Side-chain replacements in a nanobody against a bacterial release factor-like protein

The site on this bacterial peptide chain release factor-like protein poses a mixed chemical problem. Leucines, isoleucine and proline offer nonpolar surface, but they lie among histidines, arginines and acidic residues. A binder must cover the hydrocarbon without leaving nearby polar groups buried and unpaired.

Target sequence: MTRGKTTGPGGQHRNKVSTAVQLTHTPTGLTASASERRSPAENERVALKRLRFVLAINHRIGVPVGDQRTDLWKQRCTKGQVRCSASHADFPSLIAEALDMLDACGWDHNRASLRLDVTPSQLTKLVAKHTATFAHVNDQRAHHGMRKLHA

Starting nanobody: QVQLVESGGGLVQAGGSLRLSCAASGNISSRFVMGWYRQTPGSQRELVATIGGRGGNFAGNTNYVDSVKGRFTISGDNAKNTVYLQMSSLKPEDTAVYYCNLVDFGRSPDSIPSYWGQGTQVTVSS

This is the structural model for those sequences.
């Protein structure tokens, strides 16, 4: 993974200090950026979080047959329930895993939830916690001739 | 910590075949991509092929640069934590140092770790 800075709008009242950050994930070419914080370090943290969501949404890893749930999924998802707030550091990883399984199941959330050992409503709630993710899920479902999910 | 060890490089005549191996050791997380890159002197490393993996299993999502499609095949052996690049119909322009790479996608928000092997030379003579 490589990092580069972009020129961002630094107003005159900010003494023209650029704090914008752009991160590139070198193997995939996918990028994310942030410029809304006052320091490059804060913007880097925001950009990295955004990059994790960009990767989760746009970079698919196939899911073979059998129990393919990660240890993280098993820790966070017990008794059919998903236990992770949208602000937690684990959240983008759960989103990535959920989207990989949805793709493997032809975007059928009933089939995916069965393999993920969570209820269909809990899987829907998980992906609906992130607006871009939920839009992507419904976009893919529409492409496959399915009804949109509603949270 | 993940370590990658490549093997299988060498000298081969044009039209020949070669199989590269990359053995991974250490704690590989739940979601990762392994692949091969190649580099000639004076150039940047270029992607050759990738394969996705999860839970110690190679998942079969493969990707190839256009110049090797139909000639190279990437595959994995789950029991050995090993990725292979089967190269056939080799051309002199395939001559390069081939590097194995692993990107770990299952880690914390503070990093997306990337690991590289030492490289193995492939030389294709006319």

All structures and outcomes here come from computation, and none was measured experimentally. Residues are numbered sequentially along each chain, not by an antibody convention. Replacements are always in the nanobody, and each variant is compared with the baseline, the best design so far.

1. R to L at position 107 and P to A at position 113, both in CDR3, give a large predicted gain. R107 only grazes the target's R52, whereas L107 lies against target L55 and A56 and forms a backbone hydrogen bond to R52. A113 reaches target M1, where proline had no stable contact. Leucine plausibly suits this partly nonpolar, positively charged helix better than arginine, although the two replacements share the credit. Both enter the baseline.

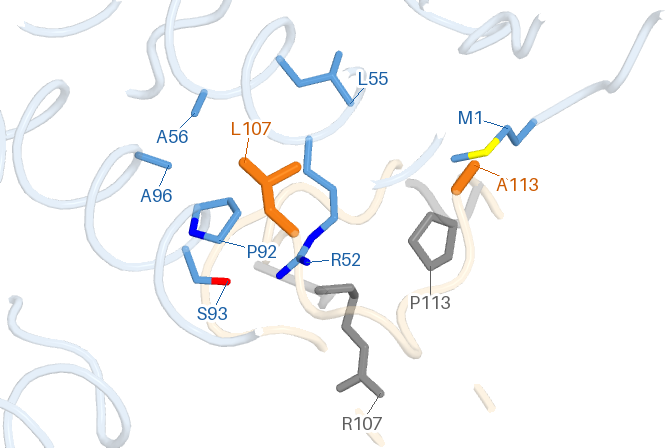
R to L at position 107 and P to A at position 113 near target M1, R52, L55 and A56, with old side chains gray, new ones orange and target residues blue. Dashes in these pictures mark polar contacts in a single prediction; the discussion ignores those that don't recur across predictions.

2. R to N at position 31 in CDR1, with F to L at position 58 in CDR2, is strongly disfavored by the calculation. No reliable complex emerges. In the baseline, R31 forms a salt bridge with target D100, hydrogen-bonds to the backbone of H59 and rests against I61 and A96. Asparagine lacks both its reach and its charge. Since F58 only brushes target P64, losing the arginine is the likelier cause.

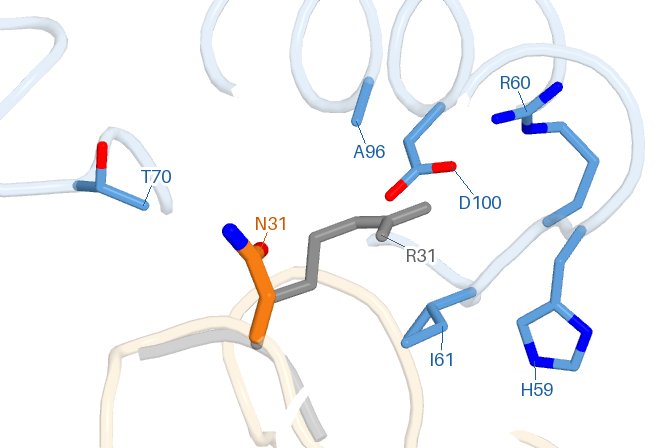
R to N at position 31, overlaid on the baseline pose near target H59, I61, A96 and D100.

3. S to E at position 114 in CDR3 is predicted to bind more tightly. Serine scarcely meets the target's P27, while glutamate lies against it. No salt bridge appears, so the benefit may come from the longer side chain covering the proline ring. E114 is retained.

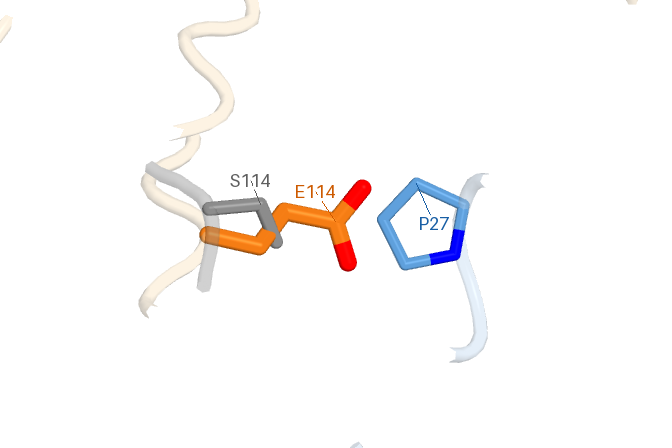
S to E at position 114 beside target P27.

4. G to N at position 53 in CDR2, with G to I at position 106 in CDR3, is superior by the score. Position 53 remains in marginal contact with target I61. At 106, glycine's backbone hydrogen bond to target S93 gives way to one with R52, and isoleucine leans against S93. The neighboring L107 trades its packing against target R52 for contact with H25. These changes suggest a better-seated CDR3, but neither replacement is tested alone. Both are carried forward.

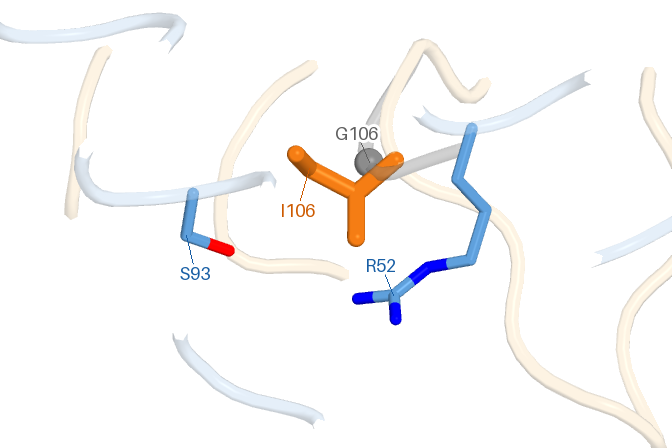
G to I at position 106 with target R52 and S93.

5. V to N at position 103 and F to I at position 105, both in CDR3, are predicted to destabilize the complex greatly. N103 keeps valine's contact with target P27 and adds a hydrogen bond to H25. I105 still meets target H25 and H59 but no longer reaches T28. The backbone hydrogen bonds from nanobody D104 to target H25 and from nanobody L107 to target R52 disappear, so the new bond apparently cannot repay a disturbed loop.

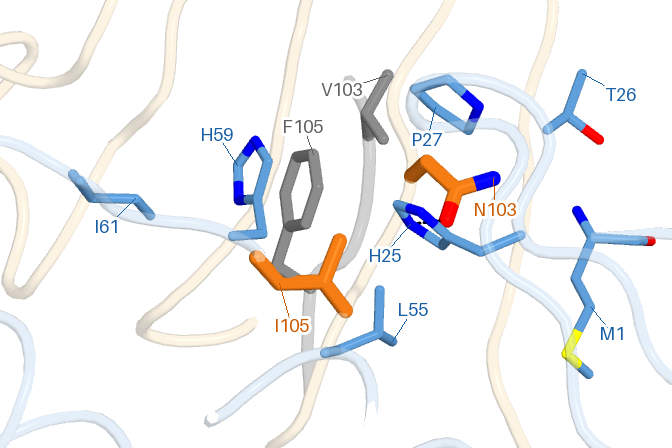
V to N at position 103 and F to I at position 105 near target H25, P27 and H59.

6. N to Q at position 57 in CDR2 brings a large predicted loss. N57 has no persistent contact in the baseline, and the longer glutamine merely skims target P64 and Q68. The contacts do not explain the size of this effect.

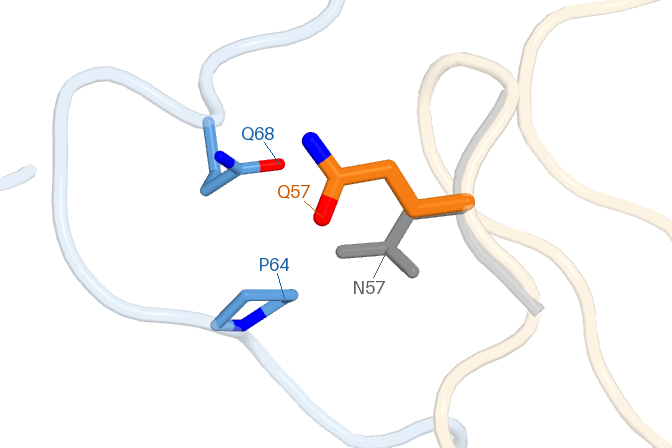
N to Q at position 57 near target P64 and Q68.

7. A to I at position 113 is far inferior by the score. The calculation cannot place this variant with confidence. In the baseline, alanine fits against target M1, H25 and P27, a space that probably has no room for a larger, branched side chain.

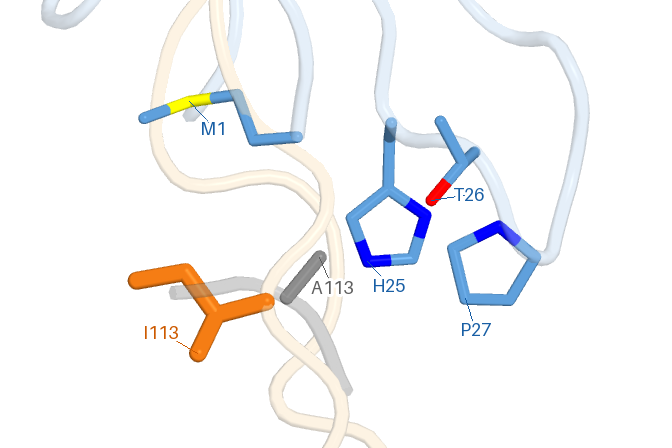
A to I at position 113, overlaid on the baseline pose near target M1, H25 and P27.

8. S to H at position 30 in CDR1, with F to H at position 105, is predicted to bind much more weakly. H30 finds no lasting partner, losing serine's faint contact with target S93. Nanobody H105 hydrogen-bonds to target H59 and meets L55, but gives up phenylalanine's contacts with H25 and T28. The nanobody shifts, and its D104 and I106 lose their backbone hydrogen bonds. A polar ring may be a poor substitute here, though position 30 could also contribute.

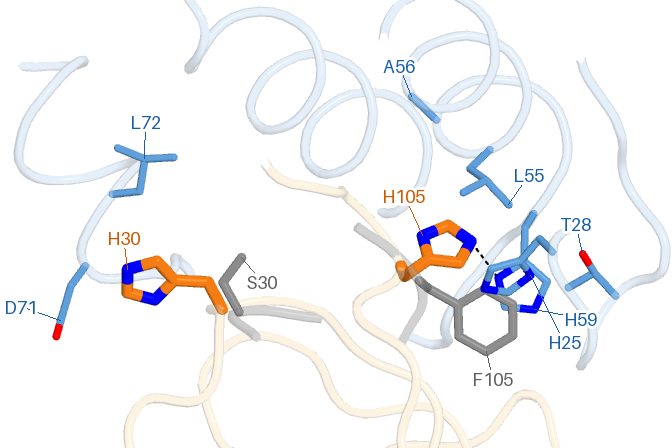
S to H at position 30 and F to H at position 105, with target residues including H25, T28, L55 and H59.

9. F to S at position 105 is disfavored by the calculation. Serine hydrogen-bonds to target H59 but cannot cover the surface spanning H25, T28 and H59. Nanobody L107, P109 and A113 also lose contacts, with target H25, L48 and M1 respectively. This isolated replacement suggests that the phenyl ring both fills space and supports the rest of CDR3.

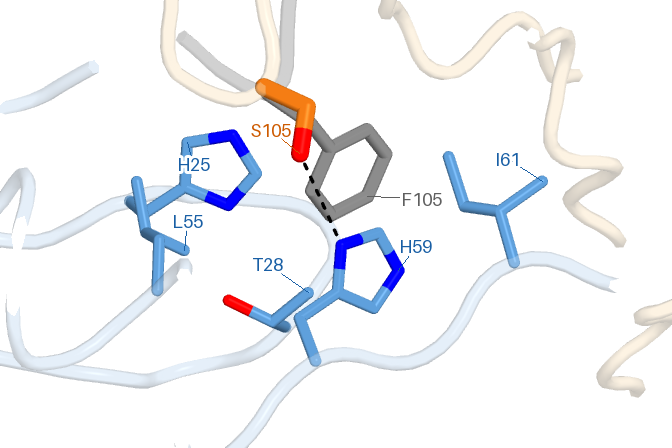
F to S at position 105 near target H25, T28 and H59.

10. N to Y at position 53, with L to S at position 107, produces a large predicted loss. No dependable pose is found. L107 normally nestles among target H25, L48, L51 and L55, and serine would leave much of this hydrophobic patch uncovered. Tyrosine might also crowd position 53, which lies close to target I61.

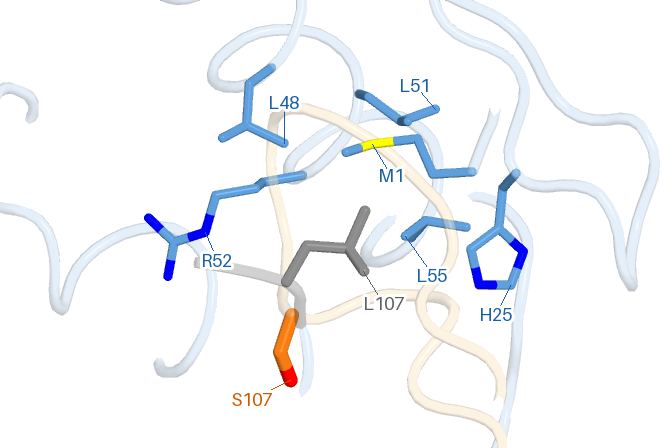
L to S at position 107, overlaid on the baseline pose near target H25, L48, L51 and L55.

11. R to Y at position 31 and F to Y at position 105 are strongly disfavored by the calculation. The binding arrangement is left uncertain. Y31 cannot reproduce the salt bridge to target D100, and Y105 adds a hydroxyl to the ring that lay against target H25, T28 and H59. Either could be responsible.

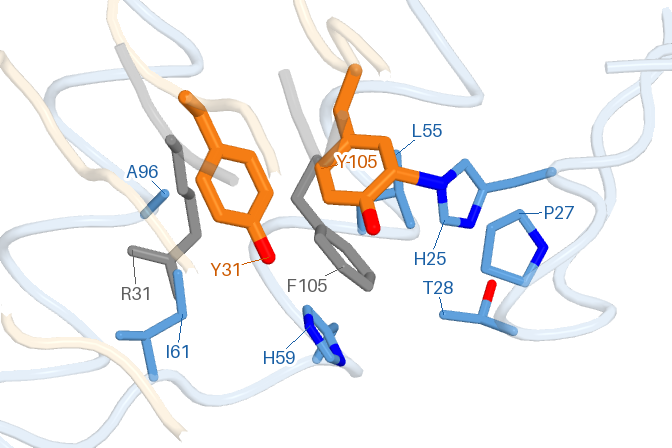
R to Y at position 31 and F to Y at position 105 near target H25, T28, H59, I61 and A96.

12. G to R at position 55 in CDR2, with F to L at position 105, is predicted to destabilize the complex markedly. Where glycine only grazed target T70, arginine hydrogen-bonds to the backbone of D67 and R69 and meets Q68, but approaches the like-charged K74. L105 keeps only target H59 as a partner. The pose moves, and nanobody D104 and I106 lose their backbone hydrogen bonds. The new CDR2 contacts seem insufficient to offset these losses.

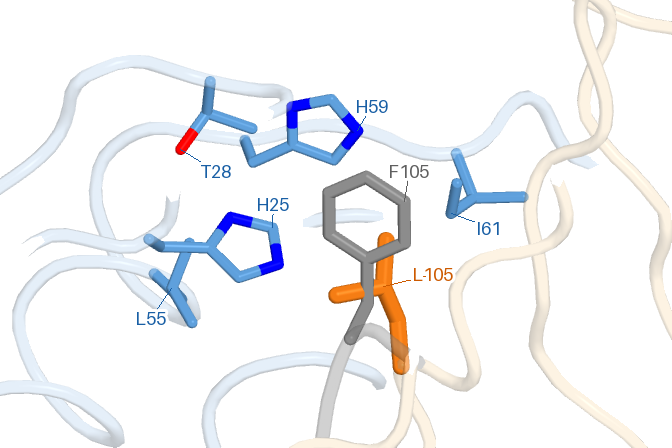
F to L at position 105 near target H25, T28 and H59.

13. S to G at position 30, with D to E at position 104 in CDR3, leaves the score essentially unchanged. Glycine gives up only a faint contact with target S93. E104 preserves the hydrogen bond to target H25, which uses the backbone and so may tolerate a longer side chain. Nanobody I106 loses its bond to target R52, suggesting that this bond alone is not decisive. The baseline is kept.

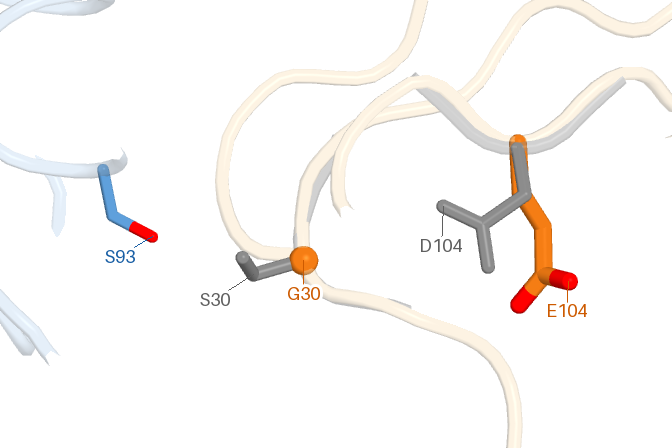
S to G at position 30 and D to E at position 104, with target S93.

14. A to P at position 113, which restores the starting residue, is predicted to bind far more weakly. Contacts with target M1, H25 and P27 vanish, the pose shifts, and nanobody D104 loses its backbone hydrogen bond to H25. Proline's ring probably prevents the close approach that alanine allows, which suggests that A113 contributed to the predicted gain in variant 1.

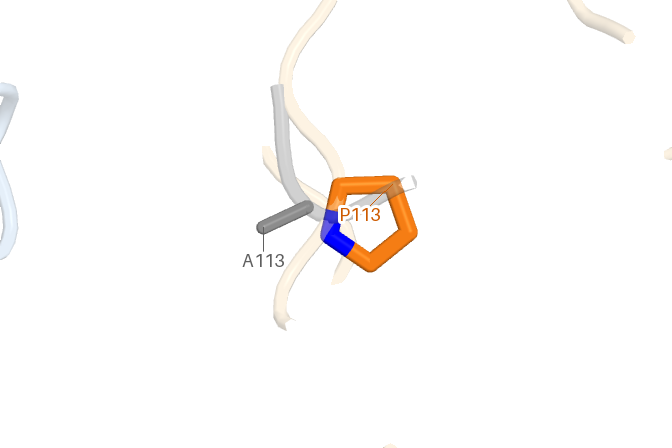
A to P at position 113, with no target residue close enough to be drawn.

15. R to L at position 54 and N to D at position 57, both in CDR2, are far inferior by the score. No convincing complex is obtained. R54 forms salt bridges with target E97 and D100, hydrogen-bonds to the backbone of Q68 and lies along I61 and V63. Leucine could mimic only the nonpolar contacts. Position 57 may share the blame, since it proves sensitive in variant 6.

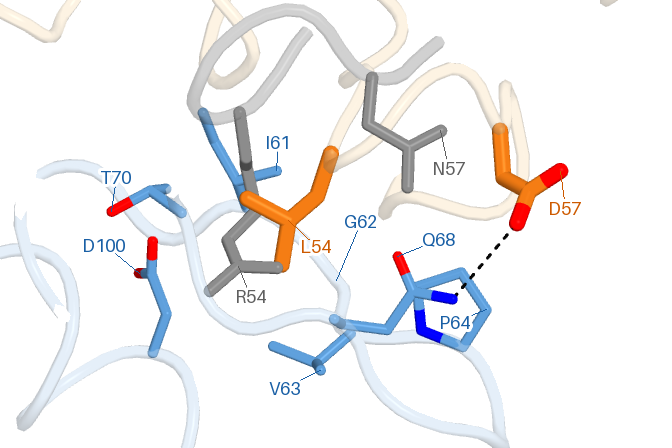
R to L at position 54 and N to D at position 57 near target I61, V63, Q68 and D100.

The best design is variant 4, which carries N53, I106, L107, A113 and E114. It is far superior to the starting nanobody by the score, and its interface is predicted with confidence.

Final sequence: QVQLVESGGGLVQAGGSLRLSCAASGNISSRFVMGWYRQTPGSQRELVATIGNRGGNFAGNTNYVDSVKGRFTISGDNAKNTVYLQMSSLKPEDTAVYYCNLVDFILSPDSIAEYWGQGTQVTVSS

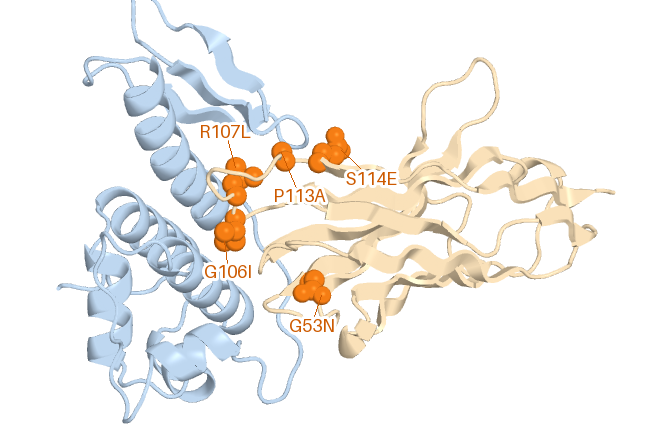
The final complex, with the target pale blue, the nanobody pale orange and side chains that differ from the start as orange spheres.

For this target, the predictions favor a largely nonpolar CDR3 supported by arginines in the other loops. In CDR3, they favor leucine at 107 against target L48, L51 and L55, phenylalanine at 105 across H25, T28 and H59, and a small alanine at 113 beside M1, H25 and P27. Nanobody V103 and E114 also cover target P27, while I106 rests against S93. R31 and R54 supply the reach and positive charge to pair with target D100 and, for R54, E97, although both are replaced only alongside other changes.

Positions 30 and 104 appear to tolerate glycine and glutamate, respectively. The predictions argue against isoleucine or proline at 113, glutamine at 57, and trading the nonpolar contacts of CDR3 for isolated hydrogen bonds.